# Swapping side chains in a minibinder for an Echinicola PAS domain-containing protein

Our target was a PAS domain-containing protein from Echinicola.

Target sequence: MSIKKLPEVKYIAPLRCWDVYAQTLLPTAPNCPVSRDERILRYLGAKHKWQGFPALRQHTYEALILTDQHNKIIWVNAGFKKMTGYTPHNVIGRSPKILQGQLTSPQALKRFSALLKKEMPFTTKILNYRKNQSTYICEIEVFPLRNQSGEISHHLALEKEL

Starting minibinder: QEITEETLKRAIRNLDPEERALFKEILEETYEEIAEKSPPSPKVEKALEFIESVIEEVDTSKVPSEEELELRNGTDYLLDAMYYFEYLLDQILQ

Computed backbone of the complex, before any changes:
């Protein structure tokens, strides 16, 4: 493959995620269902008055992790349990750092921290541990979610195992 | 502190109509997934009965007044209800 791939999708402008916006403006066919994950995120976005969130249909992901401004997990999707072996009971109210372990690179963690401080969407890779202690390489797309005041109130992580 | 059926019912009773509609959709989808994909067993039968009872609570419990909804400010009862439901369902199926 000699042609360079286009960069990964970045955070969309503060006013909206276009795909979600387009779905609210366009008629949907009765047999074109919105995923459970998207329905939950639409509800949460309305409740917390987010400016927008990523259009899930435009991203390849297996797991979702939603964290609050204190880096505490408040919601995970069904794919999270399949990927990590942790149930929501194991992780709600805890930091996603529970997925790190001895083999997780300190340099990757520093890079993750630095990218978070830029307050923009980013993609990175990190070695994670499942509940059963096996390891996997996780590609993580992180989206800061802003409320109507422009403050970051949440982060949404779209994760897939490589 | 302990997650029980009463804990779940309290969260459900705090849901507004939009939250109840979404939660009910999730409950019905979960019911169908289990009914279609699981071989019959006492655990599966108990899980389906549990889901039916949760749907009944959504349908029959009193919807909070506007004053009551204002007082719940800062609490996400829908996420609580989903969390408690998933926990209790897992306990039945493990």
């Amino acid at each position: 493959m000699s042609i360079k791939k286009l960069p990964e999708v970045k955070y969309i402008a503060p006013l909206r995620c276009w795909d979600v916006y387009a779905q609210t403006l366009l008629p949907t066919a009765p047999n074109c269902p919105v995923s459970r994950d998207e329905r939950i995120l639409r509800y949460l976005g309305a409740k917390h008055k987010w400016q927008g969130f990523p259009a899930l249909r435009q991203h390849t992901y297996e797991a979702l992790i939603l964290t609050d401004q204190h880096n505490k997990i408040i919601w995970v999707n069904a794919g999270f349990k399949k990927m990590t072996g942790y149930t929501p009971h194991n992780v709600i109210g805890r930091s996603p750092k529970i997925l790190q372990g001895q083999l997780t690179s300190p340099q990757a963690l520093k890079r993750f921290s630095a990218l978070l401080k830029k307050e923009m969407p980013f993609t990175t890779k990190i070695l994670n541990y499942r509940k059963n202690q096996s390891t996997y390489i996780c590609e993580i797309e992180v989206f800061p979610l802003r409320n109507q005041s422009g403050e970051i109130s949440h982060h949404l992580a779209l994760e897939k195992e490589l | 502190q302990e997650i029980t059926e009463e804990t779940l019912k309290r969260a459900i009773r705090n849901l507004d109509p939009e939250e109840r509609a979404l939660f009910k959709e999730i409950l019905e989808e979960t019911y169908e997934e289990i009914a279609e994909k699981s071989p019959p067993s006492p655990k599966v039968e108990k899980a389906l009965e549990f889901i039916e009872s949760v749907i009944e609570e959504v349908d029959t419990s009193k919807v909070p007044s506007e004053e009551e909804l204002e007082l719940r400010n800062g609490t996400d009862y829908l996420l609580d209800a989903m969390y408690y439901f998933e926990y209790l369902l897992d306990q039945i199926l493990q």

Every structure and binding effect that follows was predicted by computation, and none was measured in a laboratory.

## E29F

The first mutant modeled was E29F, and it appeared to impair binding severely. In the starting design, our first baseline, E29 sat on the binder's second helix and formed salt bridges with the target's R36 and R39. With phenylalanine there, the binder could not be placed on the target with any confidence. A neutral ring cannot balance the charge of those arginines, so the missing carboxylate was the likely problem. E29 stayed.

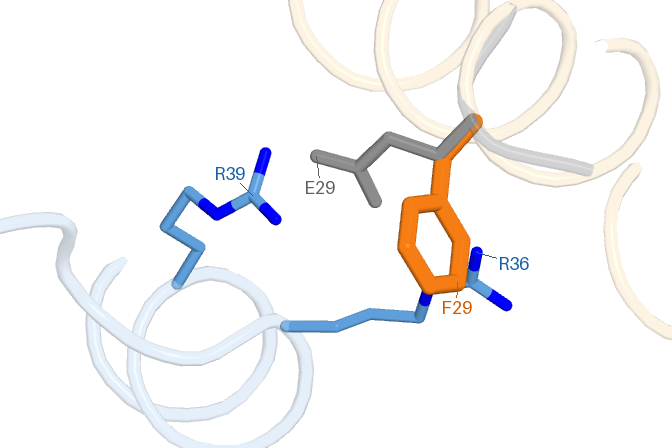
E29F laid onto the earlier design's pose, with the old side chain in gray, the new one in orange, and target residues R36 and R39 in blue. Throughout, dashed lines are the polar contacts of just the one model drawn; the description keeps to bonds found in a majority of the models.

## L22K

With L22K, predicted binding came out far weaker than for the baseline. L22, also on helix 2, had rested against the target's Y43, and the lysine mutant gave no reliable binding arrangement. Leucine makes a good nonpolar partner for an aromatic ring. Lysine presumably fitted less well, and it would have brought positive charge close to the target's R39. The swap was dropped.

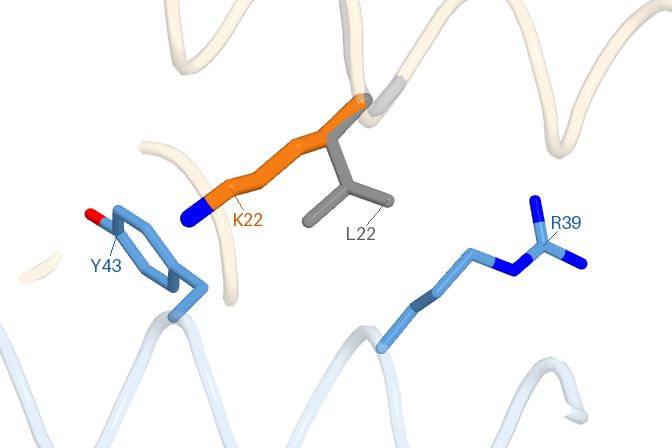
L22K laid onto the earlier design's pose, beside target residues R39 and Y43.

## L15M

Relative to the baseline, L15M raised the predicted affinity. Position 15 lay in a binder loop, where neither leucine nor methionine made lasting contact with the target, so the contacts did not explain the gain. Perhaps the more flexible methionine settled better within the binder itself, but that is a guess. L15M became part of the baseline.

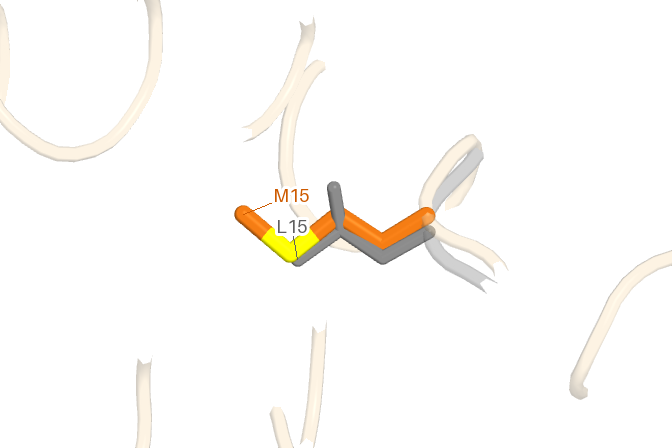
Close-up of L15M, with no target residue near enough to be drawn.

## E29R

For E29R, computed binding to the target was far lower. We were back at the glutamate that paired with the target's R36 and R39, this time with its charge reversed, and no trustworthy complex emerged. Setting an arginine opposite other arginines probably turned attraction into repulsion. The baseline kept its glutamate.

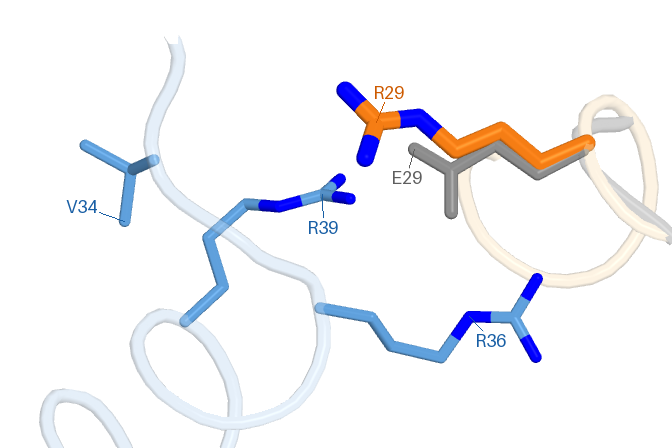
E29R laid onto the earlier design's pose, with target residues V34, R36 and R39.

## E29K

The binder with E29K was expected to bind far less avidly than the baseline. Lysine could not replace the salt bridges to the target's R36 and R39, and the binder's placement again became uncertain, so this swap was discarded too. Notice that neutral phenylalanine had also failed badly. Repulsion alone therefore could not account for all three mutants, and the simplest reading was that the negative charge itself mattered.

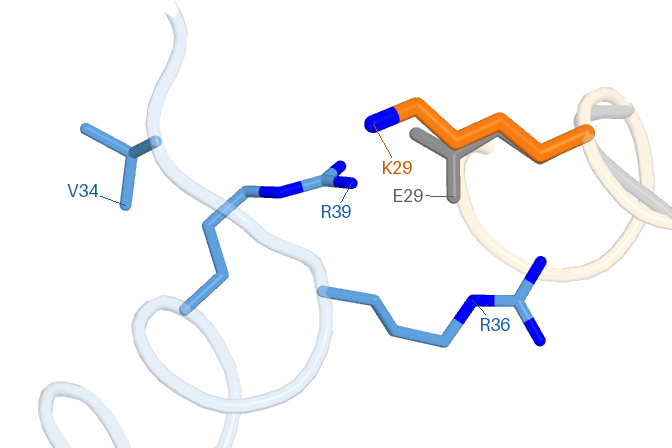
E29K overlaid on the earlier design's pose, near target residues V34, R36 and R39.

## Y83T

Under Y83T, the modeled affinity moved sharply upward. On the binder's fifth helix, Y83 had packed against the target's P88 and H89 and made a hydrogen bond to that histidine. Threonine kept the packing against both and gave up the hydrogen bond.

Why might that help? One possibility is that the smaller side chain let the helix seat itself more comfortably against the target. Either way, a hydrogen bond in the model was no guarantee that a residue suited its position. Y83T joined L15M in the baseline.

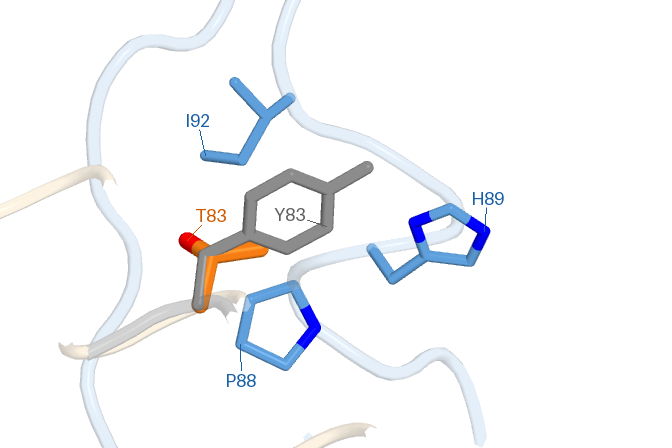
Y83T, with the old binder laid onto the new pose, beside target residues P88, H89 and I92.

## I26Y and L79K

What was modeled next was I26Y together with L79K, and the pair appeared to weaken binding greatly. On helix 2, I26 had packed against the target's R36 and I40, whereas the tyrosine lay against R39, I40 and Y43. On helix 5, L79 had touched the target's L44 and W75. The lysine kept L44 but left W75 for I74, packing against it and hydrogen bonding to its backbone.

The whole binder also sat differently. A bulky ring and a charged group may both have been awkward on this largely nonpolar surface, though we could not separate their effects. Neither was kept.

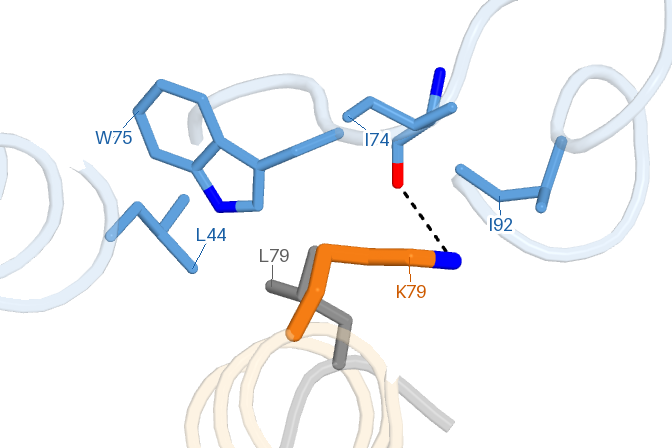
Close-up of L79K with target residues L44, I74, W75 and I92.

## D76W

With D76W, binding was predicted to come out weaker than for the baseline. D76, in a binder loop, had leaned on the target's K47 and formed a salt bridge with it. Tryptophan spread across the target's Y43, L44, K47 and H48, but could not keep that bridge. The backbone hydrogen bond between the binder's T75 and K47 also disappeared, while the binder's D16 picked up a salt bridge to the same lysine. Apparently the broader packing and the substitute bridge did not repay what the loop had lost, and D76 remained.

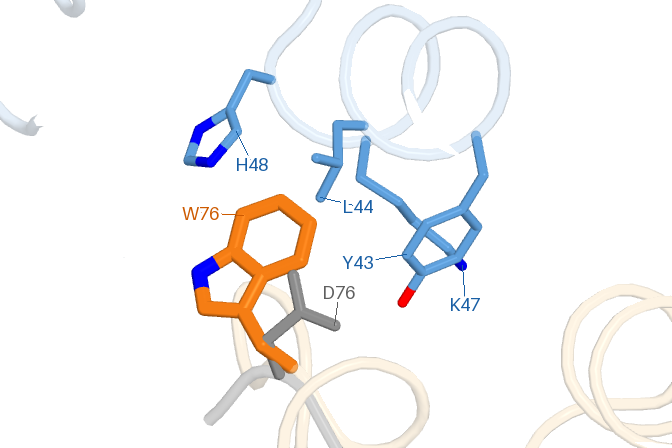
Close-up of D76W with target residues Y43, L44, K47 and H48.

## E70K

Set against the baseline, E70K kept the computed affinity about where it was. This position on the binder's fourth helix had no persistent contact with the target in either form, which probably explained why it tolerated a charge reversal. Elsewhere, the binder's E19 gained a salt bridge to the target's K47, and its D76 a hydrogen bond to the target's H48, with no evident benefit. The swap was not carried forward.

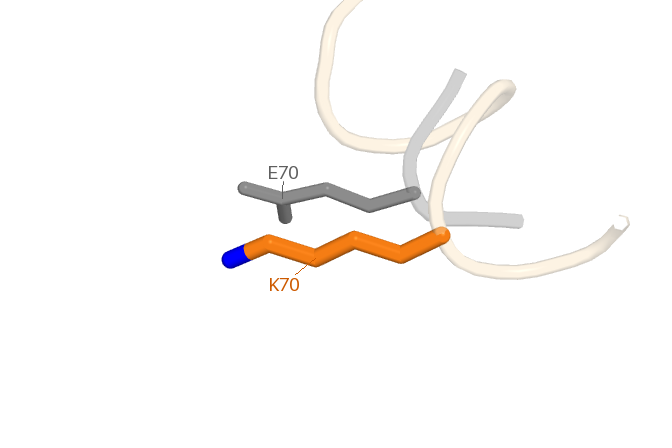
Close-up of E70K, with no target residue within drawing range.

## V54A and T83Y

For V54A combined with T83Y, predicted binding was lower. Position 54, on the binder's third helix, did not consistently touch the target before or after. The restored tyrosine packed against the target's P88 and H89, as threonine had, and reached I92 as well. Meanwhile, the binder's I3 lost its contact with H89, and its D76 and E86 lost their salt bridges to the target's K47 and K81, respectively.

This fitted the earlier preference for threonine, although V54A may have contributed by altering the binder's own packing. The baseline stood.

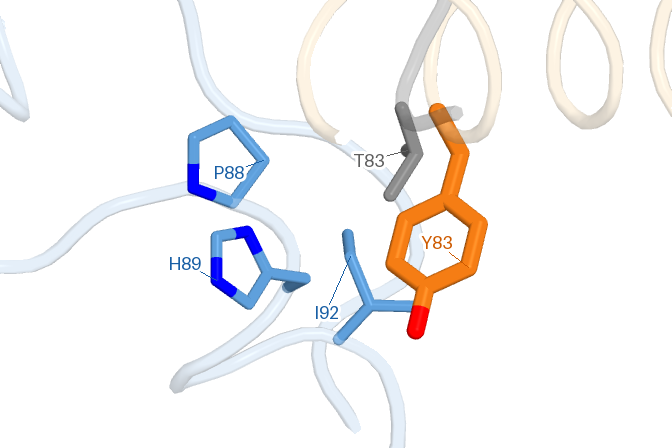
Close-up of T83Y with target residues P88, H89 and I92.

## L22I and L78I

The binder with L22I and L78I was predicted to bind less avidly than the baseline. Both leucines, on helices 2 and 5, had packed against the target's Y43, and so did both isoleucines. But position 22 no longer touched the target's R39, and the binder's E33 lost its salt bridge to R36. New contacts, from the binder's D16 to the target's Y43 and from its D76 to L44 and H48, evidently did not compensate.

Isoleucine branches closer to the backbone than leucine and is less at home in a helix, so either swap could have disturbed the fit. Both leucines stayed.

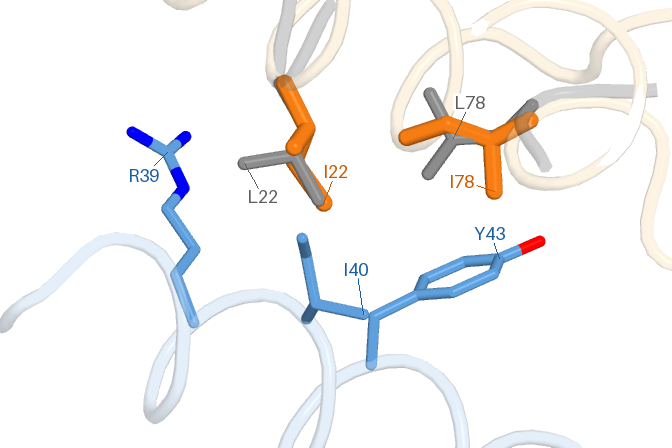
L22I and L78I, shown with target residues R39, I40 and Y43.

## L78F and M82L

Under L78F and M82L, both on helix 5, the computed affinity moved upward. Where L78 had touched only the target's Y43, phenylalanine reached I40 too. M82 had packed against I40, while its leucine replacement merely grazed the target's I40 and W75. The binder's D76 also came to rest on Y43, and its T75 lost the backbone hydrogen bond to the target's K47.

It is tempting to credit the larger ring with covering more nonpolar surface, but neither swap was tried alone. The two entered the baseline together.

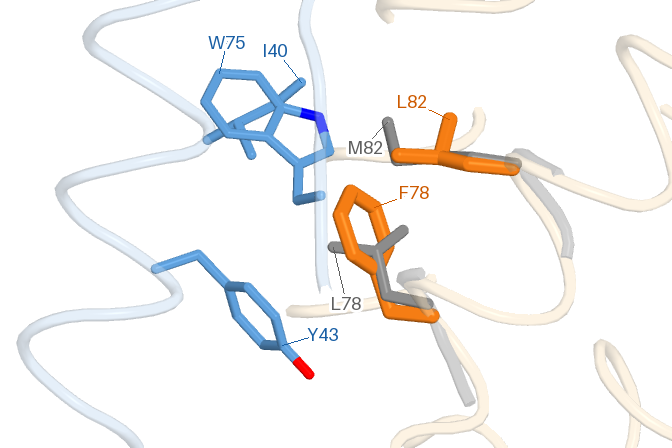
L78F and M82L, shown with target residues I40, Y43 and W75.

## K37E

The swap modeled here was K37E, and it appeared to leave binding essentially unaffected. You might have expected another acid on helix 2 to help, given the target's arginines. Yet neither lysine nor glutamate at position 37 held a contact with the target, suggesting that the added charge lacked a partner within reach. It was not adopted.

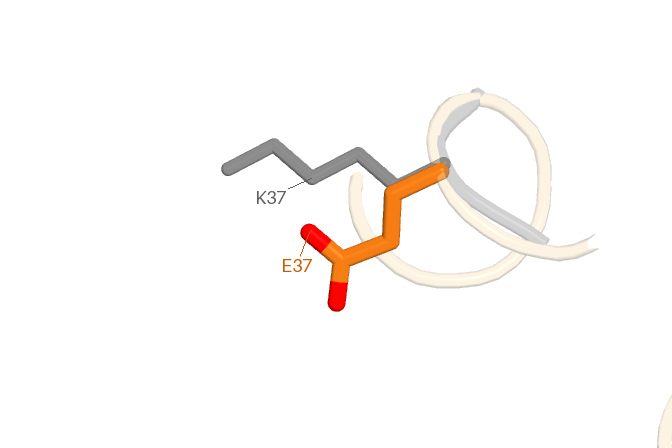
K37E, with the old binder laid onto the new pose and no target residue close enough to show.

## F50L and S65T

With F50L and S65T, modeled binding came out about equal to the baseline. Position 50 was on the binder's third helix and position 65 in a loop, and neither engaged the target steadily before or after. One stayed hydrophobic and the other kept its hydroxyl, so the binder plausibly presented much the same face. Both swaps were left behind.

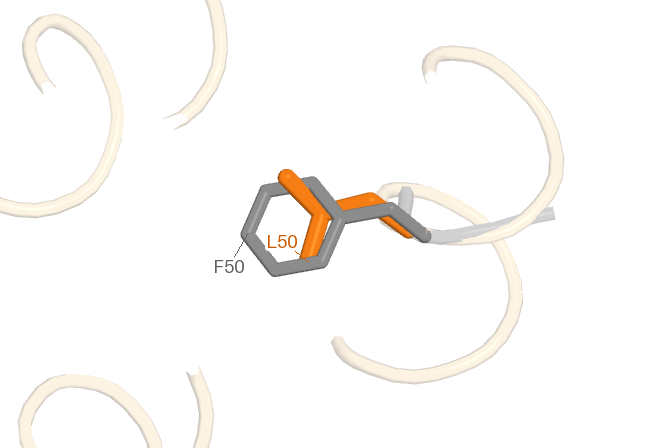
Close-up of F50L, with no target residue near enough to appear.

## N73G

Compared with the baseline, N73G held the predicted affinity roughly level. Neither asparagine nor glycine in this binder loop made stable contact with the target. Glycine can loosen a backbone, but any added freedom seemed to matter little here, and N73 stayed.

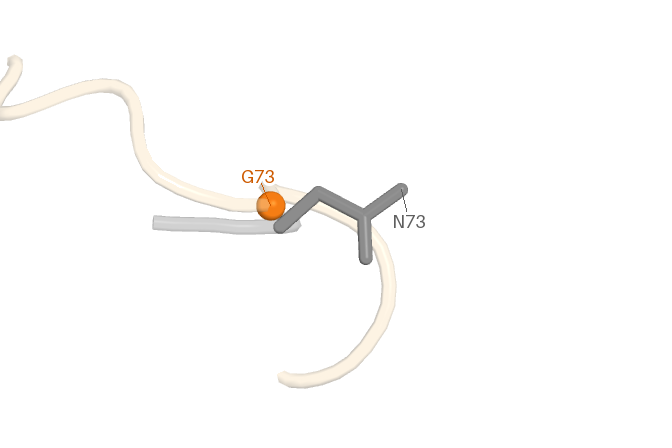
Close-up of N73G, with no target residue close enough to be drawn.

## L15M, L78F, M82L and Y83T together

The best design overall carried L15M, L78F, M82L and Y83T. It was predicted to bind far better than the starting minibinder, and its interface was modeled with confidence.

Final sequence: QEITEETLKRAIRNMDPEERALFKEILEETYEEIAEKSPPSPKVEKALEFIESVIEEVDTSKVPSEEELELRNGTDYFLDALTYFEYLLDQILQ

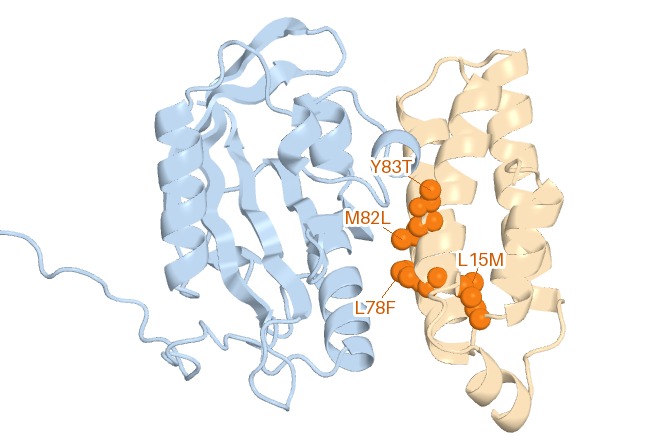
The whole final complex, with the target in pale blue, the binder in pale orange, and side chains that differ from the start as orange spheres.

So what did this target want? The predictions favored acidic binder residues facing its basic ones: E25, E29 and E33 against the target's R36 and R39, D76 against K47, and D90 against K81. Of these, only E29 and D76 were swapped, and both fared better than their replacements.

They also favored nonpolar side chains, the binder's L22, I26, F78 and L79, over the target's I40, Y43, L44 and W75, with F78 accompanied by L82. At the target's P88 and H89, a compact threonine at binder position 83 was preferred to tyrosine, with the binder's I3, E86 and Y87 packing nearby. M15 was favored for reasons the contacts did not reveal.

What the predictions argued against was giving up the acid at 29 or 76, putting lysine at 22, or introducing the pairs I26Y with L79K and L22I with L78I. Matching charge and shape seemed to count for more than simply touching more of the target.